Interviewer: Which surface does the binder cover? The target is a TNase-like domain-containing protein from Periweissella cryptocerci, possibly a single domain of it, with this sequence: MLDTPETVKEHTKVMPIGHMASNYTKDRLEHAHRLEIAFDRGPHVDEYGRLLVYVYVDGHDLAEELLARGYAIVRYVKAPNDTNARKYQHIQAKARRDKKGVWKIRNYVLLKHGSDYRYNESFE

The starting design, a 67-residue minibinder, is: DEPELTISLPPSDRKRRPPRVAALIRRLARRVGAPFRVRFDPKANKFRVFFADRAGKVLFVRALSRL

A model of the two together, with the target as the first chain:
């Protein structure tokens, strides 16, 4: 349900935020006292064979933490795997208003349809 | 104690989902090279996955979460 900024493409100007998002996730997982995951009601995998799960670190939803910091955007919402979609979009809207992370970068996050955002692949 | 990860299933998928999820867990653990054991608790509708060390658990969760 989340899309984080690019970490592996060469020569992108947004690479520092992608590294910050990746480091945040790594540090949270490495220092967790309790680590839990959960499937939603729909398919367990996407079309690329990746697991569609929620991750909880010490009782906190990691996706919510990333969204609040602007380290990810809501993408790939597909019923019935949409239990938290409204909550996540609310957190994202606040992060956008507060210009957190990726939302601070002009022209980086583009609006596609309604509230569907994506990263600008032509960004310098 | 062994590092443990709990994986919860929704109530609606009790009959077919546990064997398929167990297969997915085993495939991902093998791909990342993290030695593991897995048990299903049918009462709680949860898998308990036990790793040889904490690094393997972290690698497994990073790989499965796309995070």
């Amino acid at each position: 349900m989340l899309d984080t900024p690019e970490t592996v493409k060469e020569h992108t100007k947004v690479m520092p935020i992608g590294h910050m998002a990746s480091n945040y996730t790594k540090d949270r997982l490495e220092h967790a006292h309790r680590l839990e995951i959960a499937f939603d009601r729909g398919p367990h995998v996407d079309e690329y064979g990746r697991l569609l799960v929620y991750v909880y670190v010490d009782g906190h939803d990691l996706a919510e933490e990333l969204l609040a910091r602007g380290y990810a955007i809501v993408r790939y919402v597909k019923a019935p795997n949409d239990t938290n979609a409204r909550k996540y979009q609310h957190i994202q809207a606040k992060a956008r208003r507060d210009k957190k992370g990726v939302w601070k970068i002009r022209n980086y996050v583009l609006l596609k349809h309604g509230s569907d955002y994506r990263y600008n692949e032509s960004f310098e | 104690d062994e590092p443990e990860l709990t994986i919860s299933l929704p109530p609606s998928d009790r009959k077919r989902r546990p064997p398929r999820v167990a297969a997915l867990i085993r495939r991902l653990a093998r791909r990342v090279g993290a030695p593991f054991r897995v048990r299903f608790d049918p009462k709680a509708n949860k898998f308990r996955v036990f790793f040889a060390d904490r690094a393997g658990k972290v690698l497994f969760v990073r790989a499965l979460s796309r995070l």

Designer: It covers an exposed strand edge, a neighbouring helix and some loops. The binder's first strand pairs with the target's backbone at I37 and F39. Its first helix lies against target H44, V45 and L51, while its second runs across target L29, L35 and I37. All structures and outcomes here are model predictions, and experiments might show otherwise.

Interviewer: Is binding worse or better with R62Y?

Designer: Far better, by prediction. In the binder's second helix, R62 hydrogen-bonds to target S22 and rests against K26 and L29. Tyrosine keeps all that and adds T25, though binder L5 loses touch with target E36. The ring probably covers the helix surface well while removing a positive charge beside K26. This mutant becomes the baseline, the design that later changes build on and are compared with.

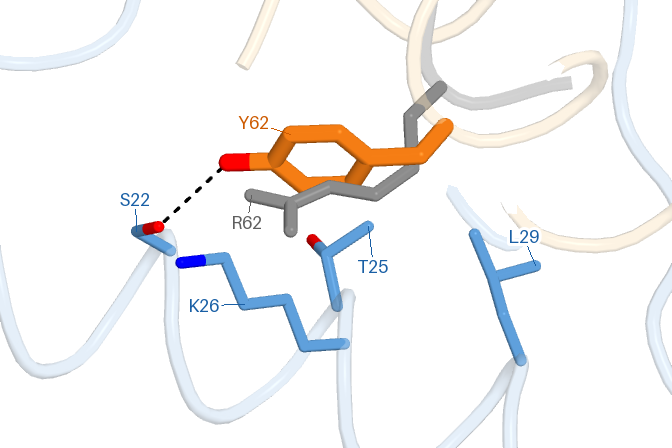
R62Y beside target S22, T25, K26 and L29, with the old side chain gray, the new one orange and target residues blue. Only one of the repeated predictions is pictured each time, with dashes for its possible hydrogen bonds; the text counts only contacts that most of the models share.

Interviewer: With T6W/V61L/L67H, would the binder hold on more firmly?

Designer: No, far less firmly in the prediction. In the baseline, binder T6 pairs with the backbone of target I37, V61 nestles against L29, L35 and I37, and the terminal L67 touches T4. The mutant cannot be placed reliably. Leucine may crowd the site at 61, but any of these changes could be responsible.

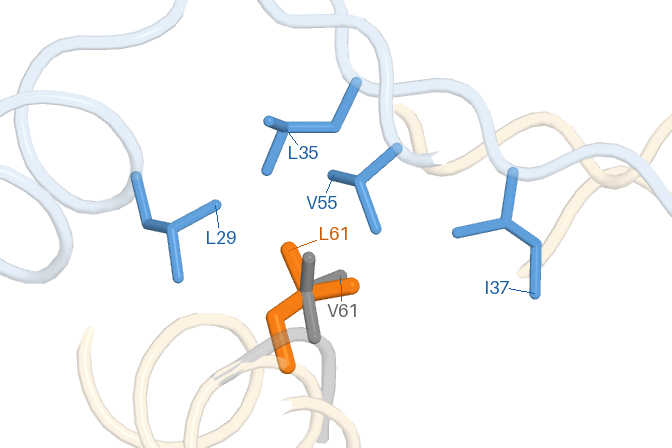
V61L with target L29, L35, I37 and V55.

Interviewer: Does R54I compromise binding relative to the baseline?

Designer: Yes, it is predicted to. From the binder's second helix, R54 hydrogen-bonds to the backbone of target L29, E30 and A32. Isoleucine makes no lasting contact, and binder V61 also loses target L35. Arginine probably caps the end of the target helix by donating to its free carbonyls, which a hydrocarbon side chain cannot do.

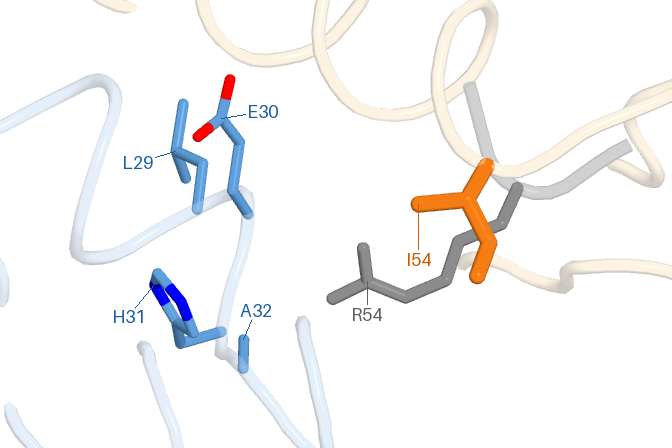
R54I with target L29, E30, H31 and A32.

Interviewer: Would P10E help or hurt the interaction?

Designer: Hurt, the model says. P10, in the loop after the binder's strand, lies against target F39, D40 and R41. Glutamate keeps D40 and R41 but loses F39. Proline's ring probably suits that aromatic neighbour better than a flexible, charged side chain does.

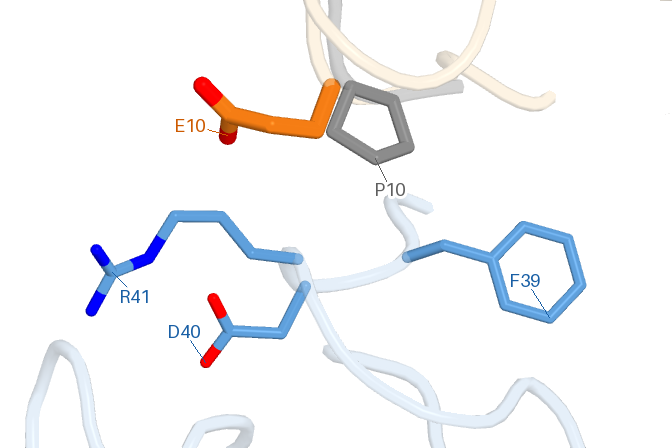
P10E with target F39, D40 and R41.

Interviewer: Is binding worse or better with L5M/L9I/R54E?

Designer: Predicted binding is far worse. On the binder's strand, L5 normally meets target L35 and I37, and L9 meets F39. The mutant has no dependable placement. Glutamate at 54 cannot donate arginine's hydrogen bonds, which makes it a suspect, but the strand changes may contribute.

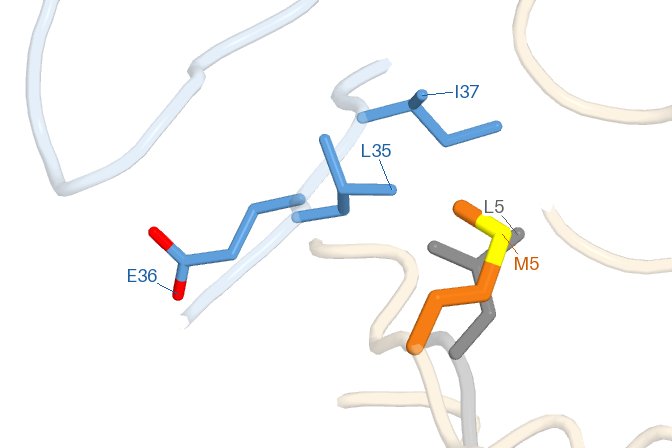
L5M with target L35, E36 and I37.

Interviewer: Would E2D/I7V/R54P give a firmer hold?

Designer: No, a far weaker one is expected. Binder position 2 stays off the target, and valine at 7 keeps isoleucine's contacts with target I37 and F39. The strand even gains contacts with target L35 and E36. Proline at 54, however, loses arginine's hydrogen bonds and may disturb its own helix, so it is the likeliest cause.

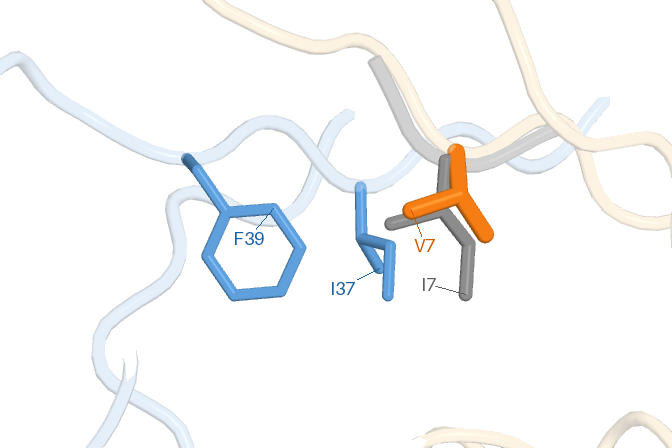
I7V with target I37 and F39.

Interviewer: Does S8D/R66L/L67R compromise binding?

Designer: Yes, severely, according to the model. Binder S8 pairs with the backbone of target I37 and F39 and touches A38. At the binder's far end, R66 sits near the like-charged target R50, and L67 touches T4. No trustworthy arrangement emerges for the mutant. Aspartate generally favors strands poorly, though its share of the loss is unknown.

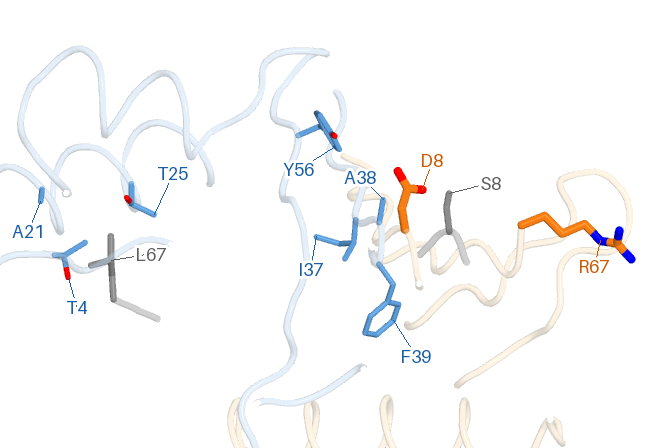
L67R and S8D, laid onto the baseline's pose, with target T4, A21, T25, I37, A38, F39 and Y56.

Interviewer: Would L5A/R54M/V58F help or hurt?

Designer: Hurt badly, by prediction, and the binder's position becomes uncertain. Alanine shortens the side chain that meets target L35 and I37, methionine lacks arginine's hydrogen-bond donors, and phenylalanine adds bulk where binder V58 meets target L29. Each could plausibly do harm.

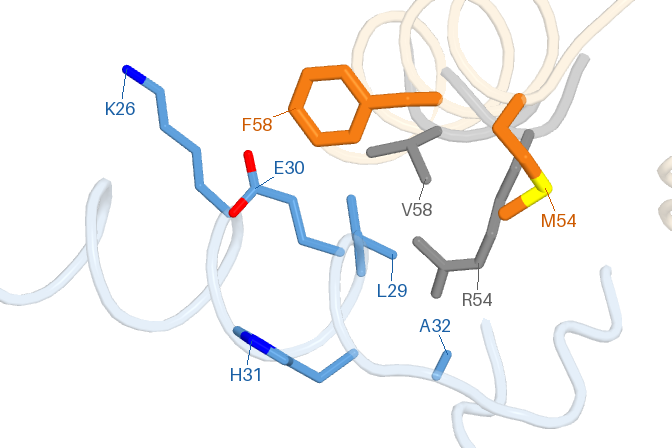
R54M and V58F with target K26, L29, E30, H31 and A32.

Interviewer: Is binding worse or better with V21I?

Designer: Neither; the prediction is about the same. Both side chains reach from the binder's first helix to target F39 and H44. There seems to be room for the extra carbon but no reward for it, and the baseline keeps valine.

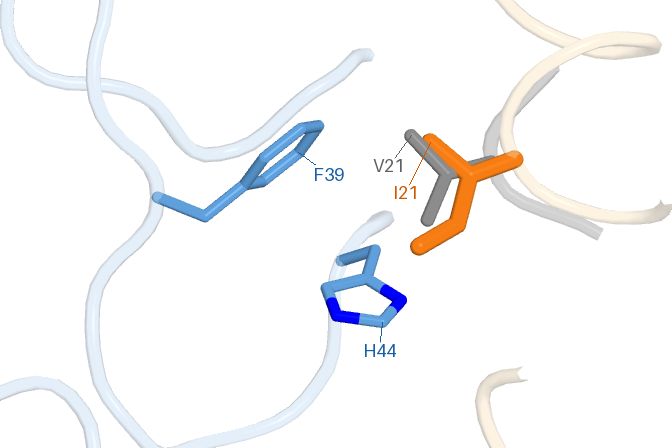
V21I with target F39 and H44.

Interviewer: Would the binder hold on more firmly with T6I?

Designer: No, about as firmly as before in the model. Binder position 6 bonds to target I37 backbone to backbone, and isoleucine preserves that. Both residues are beta-branched and suit a strand, which may explain the tolerance. Threonine stays.

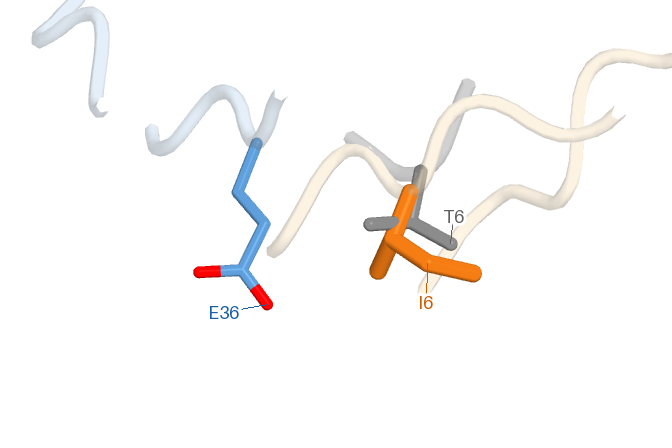
T6I beside target E36.

Interviewer: Does L24I/R54I/Y62F compromise binding?

Designer: Yes, the predicted loss is large. Isoleucine at 24 only grazes target H44, V45 and L51, whereas leucine sits firmly against V45 and L51. Isoleucine at 54 just brushes E30. Phenylalanine at 62 keeps target T25 and L29 but loses K26 and, lacking a hydroxyl, the bond to S22. Among other shifts, binder L64 leaves target I37 and V53. R54I is unfavorable alone, but the rest of the loss cannot be apportioned.

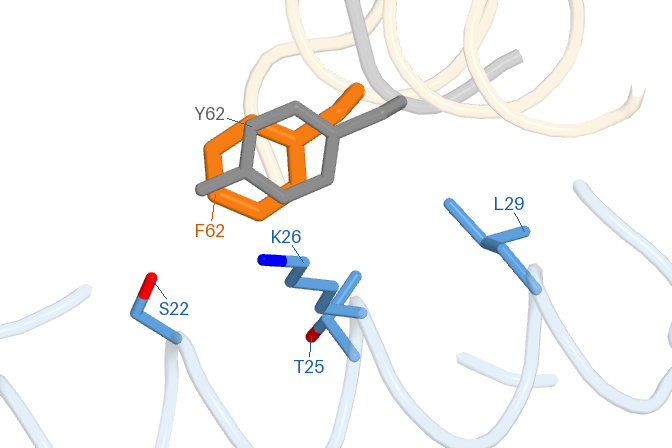
Y62F with target S22, T25, K26 and L29.

Interviewer: Would V61W help or hurt?

Designer: It is predicted to hurt greatly. Binder V61 fits among target L29, L35 and I37, and with tryptophan the model finds no convincing way to dock the binder. Since this is the only change, the likely lesson is that this hydrophobic site has too little room for a large ring.

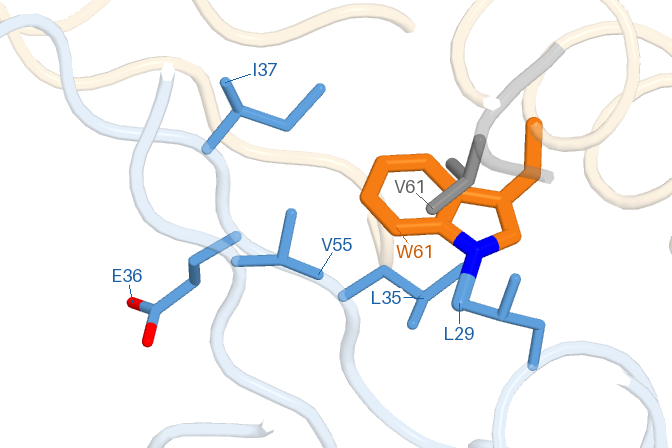
V61W with target L29, L35, E36, I37 and V55.

Interviewer: Is binding worse or better with L9V/Y62V/L67K?

Designer: Far worse, as modelled. Valine at 9 no longer reaches target F39. Valine at 62 keeps only L29, giving up S22, T25 and K26. Lysine at 67 leaves target T4 and skims R50, another positive residue. Shorter side chains probably cover too little surface, though no change is isolated.

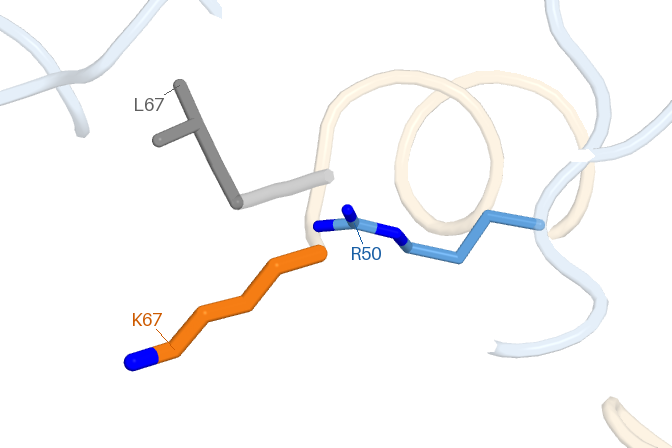
L67K near target R50, with the old binder laid onto the new pose.

Interviewer: Would R17T/K57R/L67Q give a firmer hold?

Designer: Yes, a firmer one is predicted. R17, in the binder's first helix, has no stable contact in the baseline, whereas threonine touches target H44. Arginine at 57 keeps lysine's contact with target L35 and adds a hydrogen bond to the A32 backbone. Glutamine at 67 trades T4 for R50 and bonds to the L51 backbone.

Elsewhere, binder T6 gains a backbone bond to target L35, L5 regains E36, V61 swaps L35 for V55, and R54 loses its bond to L29. The added hydrogen bonds may explain the gain, but credit belongs to the set, which joins R62Y in the new baseline.

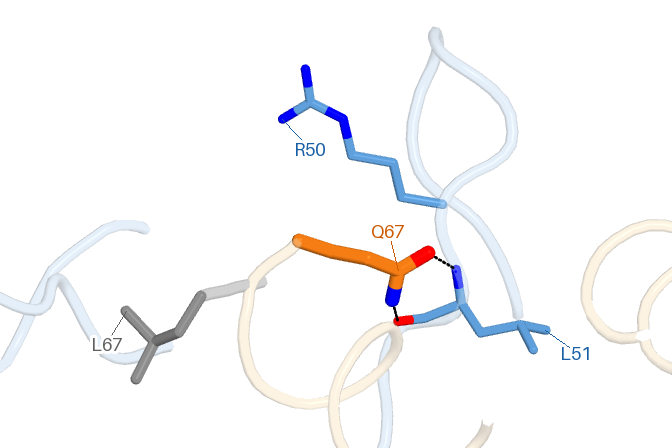
L67Q with target R50 and L51, with the old binder laid onto the new pose.

Interviewer: Does L24V compromise binding relative to that baseline?

Designer: No, it roughly matches it in the prediction. The shorter side chain keeps target L51 but loses V45, while binder P10 picks up target H44. The V45 contact appears dispensable here. Leucine stays.

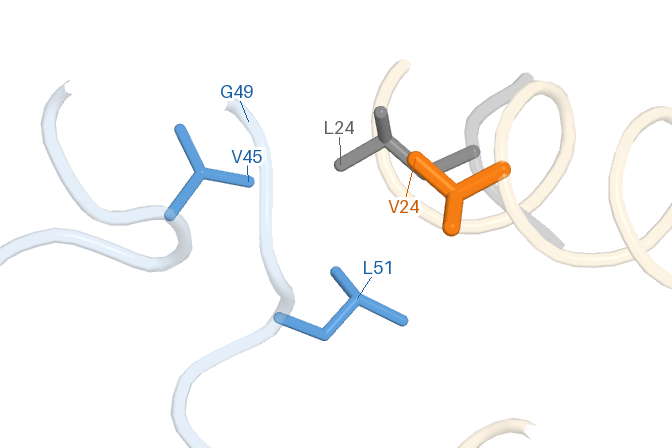
L24V with target V45, G49 and L51.

Interviewer: Would R54Y/R57L/V58E help or hurt?

Designer: Hurt, by the model's estimate. Tyrosine at 54 bonds to the backbone of target L29 instead of E30 and A32. Leucine at 57 loses the A32 bond and only grazes L35. Glutamate at 58 keeps valine's contacts with L29 and E30 and bonds to the E30 backbone, but brings like charges together. Binder T6 also loses target L35, and V61 loses V55. Replacing arginines with these residues and adding an acid probably suits this negative patch poorly.

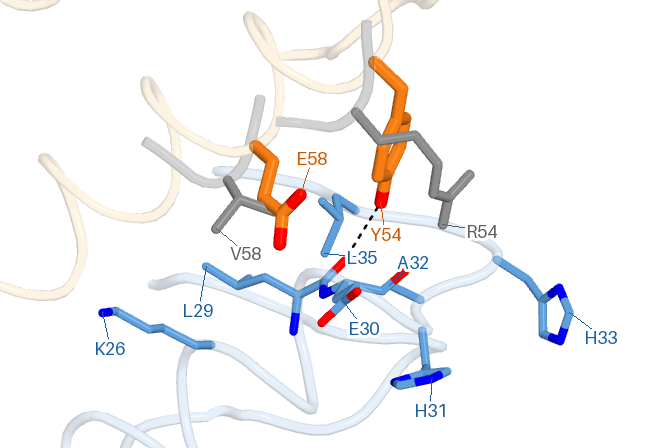
V58E and R54Y with target K26, L29, E30, H31, A32, H33 and L35.

Interviewer: Is binding worse or better with L5V/V21L/L24Y?

Designer: Neither; it is predicted to be about level. Valine at 5 keeps target L35 and I37 but drops E36. Leucine at 21 still meets F39 and H44, and tyrosine at 24 keeps V45 but loses L51. Binder T17 also leaves target H44. These positions seem forgiving, although opposing effects could cancel. The baseline stands.

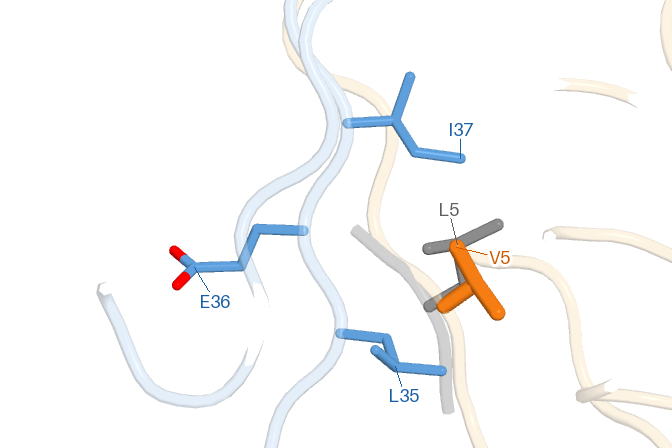
L5V with target L35, E36 and I37.

Interviewer: Would the binder hold on more firmly with I7V?

Designer: No, about as firmly, the model suggests, so isoleucine stays. Valine still meets target I37 and F39, while binder T6 gains target E36 and T17 loses H44. This tolerance supports suspecting R54P in the earlier mutant containing I7V, though the baseline differed then.

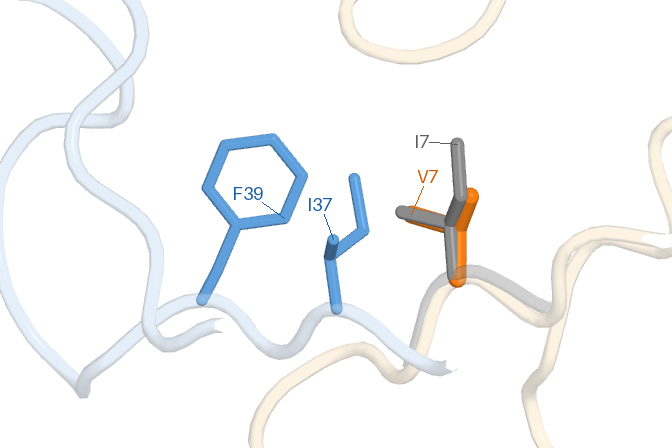
I7V with target I37 and F39.

Interviewer: Does V21L/L64I/Q67E compromise binding?

Designer: Yes, heavily in the prediction, with no reliable docking to inspect. V21L has already appeared in a tolerated combination, so suspicion leans toward the others. Binder L64 fits against target I37, L51 and V53, where isoleucine's branching may sit poorly. Glutamate at 67 lacks the side-chain donor that glutamine could offer the L51 backbone.

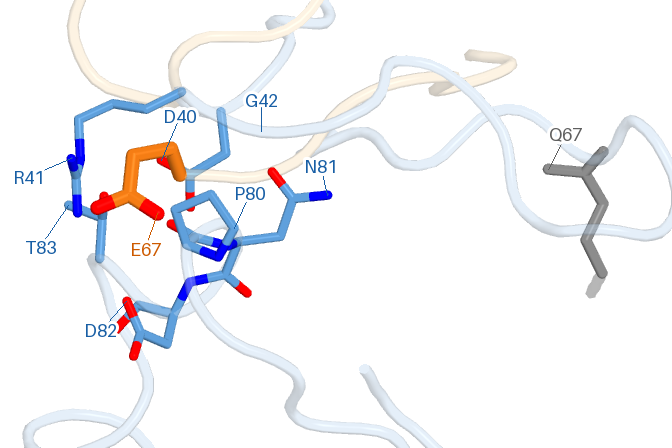
Q67E, laid onto the baseline's pose, with target D40, R41, G42, P80, N81, D82 and T83.

Interviewer: Which design comes out best overall?

Designer: The one carrying R17T/K57R/R62Y/L67Q. It is predicted to bind far better than the start, with a confidently modelled interface. Its sequence is: DEPELTISLPPSDRKRTPPRVAALIRRLARRVGAPFRVRFDPKANKFRVFFADRAGRVLFVYALSRQ

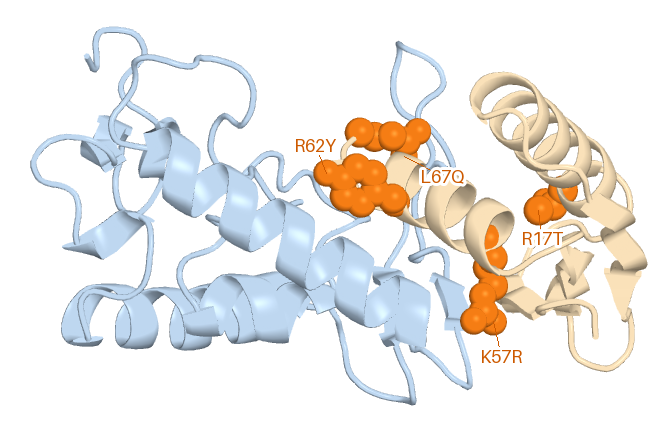
The final complex, with the target pale blue, the binder pale orange and side chains that differ from the start as orange spheres.

Interviewer: What does this target want from a binder?

Designer: The predictions favor a strand that pairs with target L35, I37 and F39 through binder positions 6 and 8, with hydrophobic side chains at 5, 7 and 9 and proline at 10. On the second helix, they favor arginine at 54 to bond to the backbone around target E30 and A32, a compact valine at 61, and tyrosine at 62 against the target helix. L64 covers target I37, L51 and V53, though it is never varied alone. T17, R57 and Q67 are favored as a group.

Binder positions 5, 6, 7, 21 and 24 accept some substitutes without predicted gain. The clearest things to avoid are losing R54, putting a bulky ring at 61 and replacing P10 with glutamate. On weaker evidence from combined changes, the predictions also discourage shrinking 9 or 62 and placing an acid near target E30.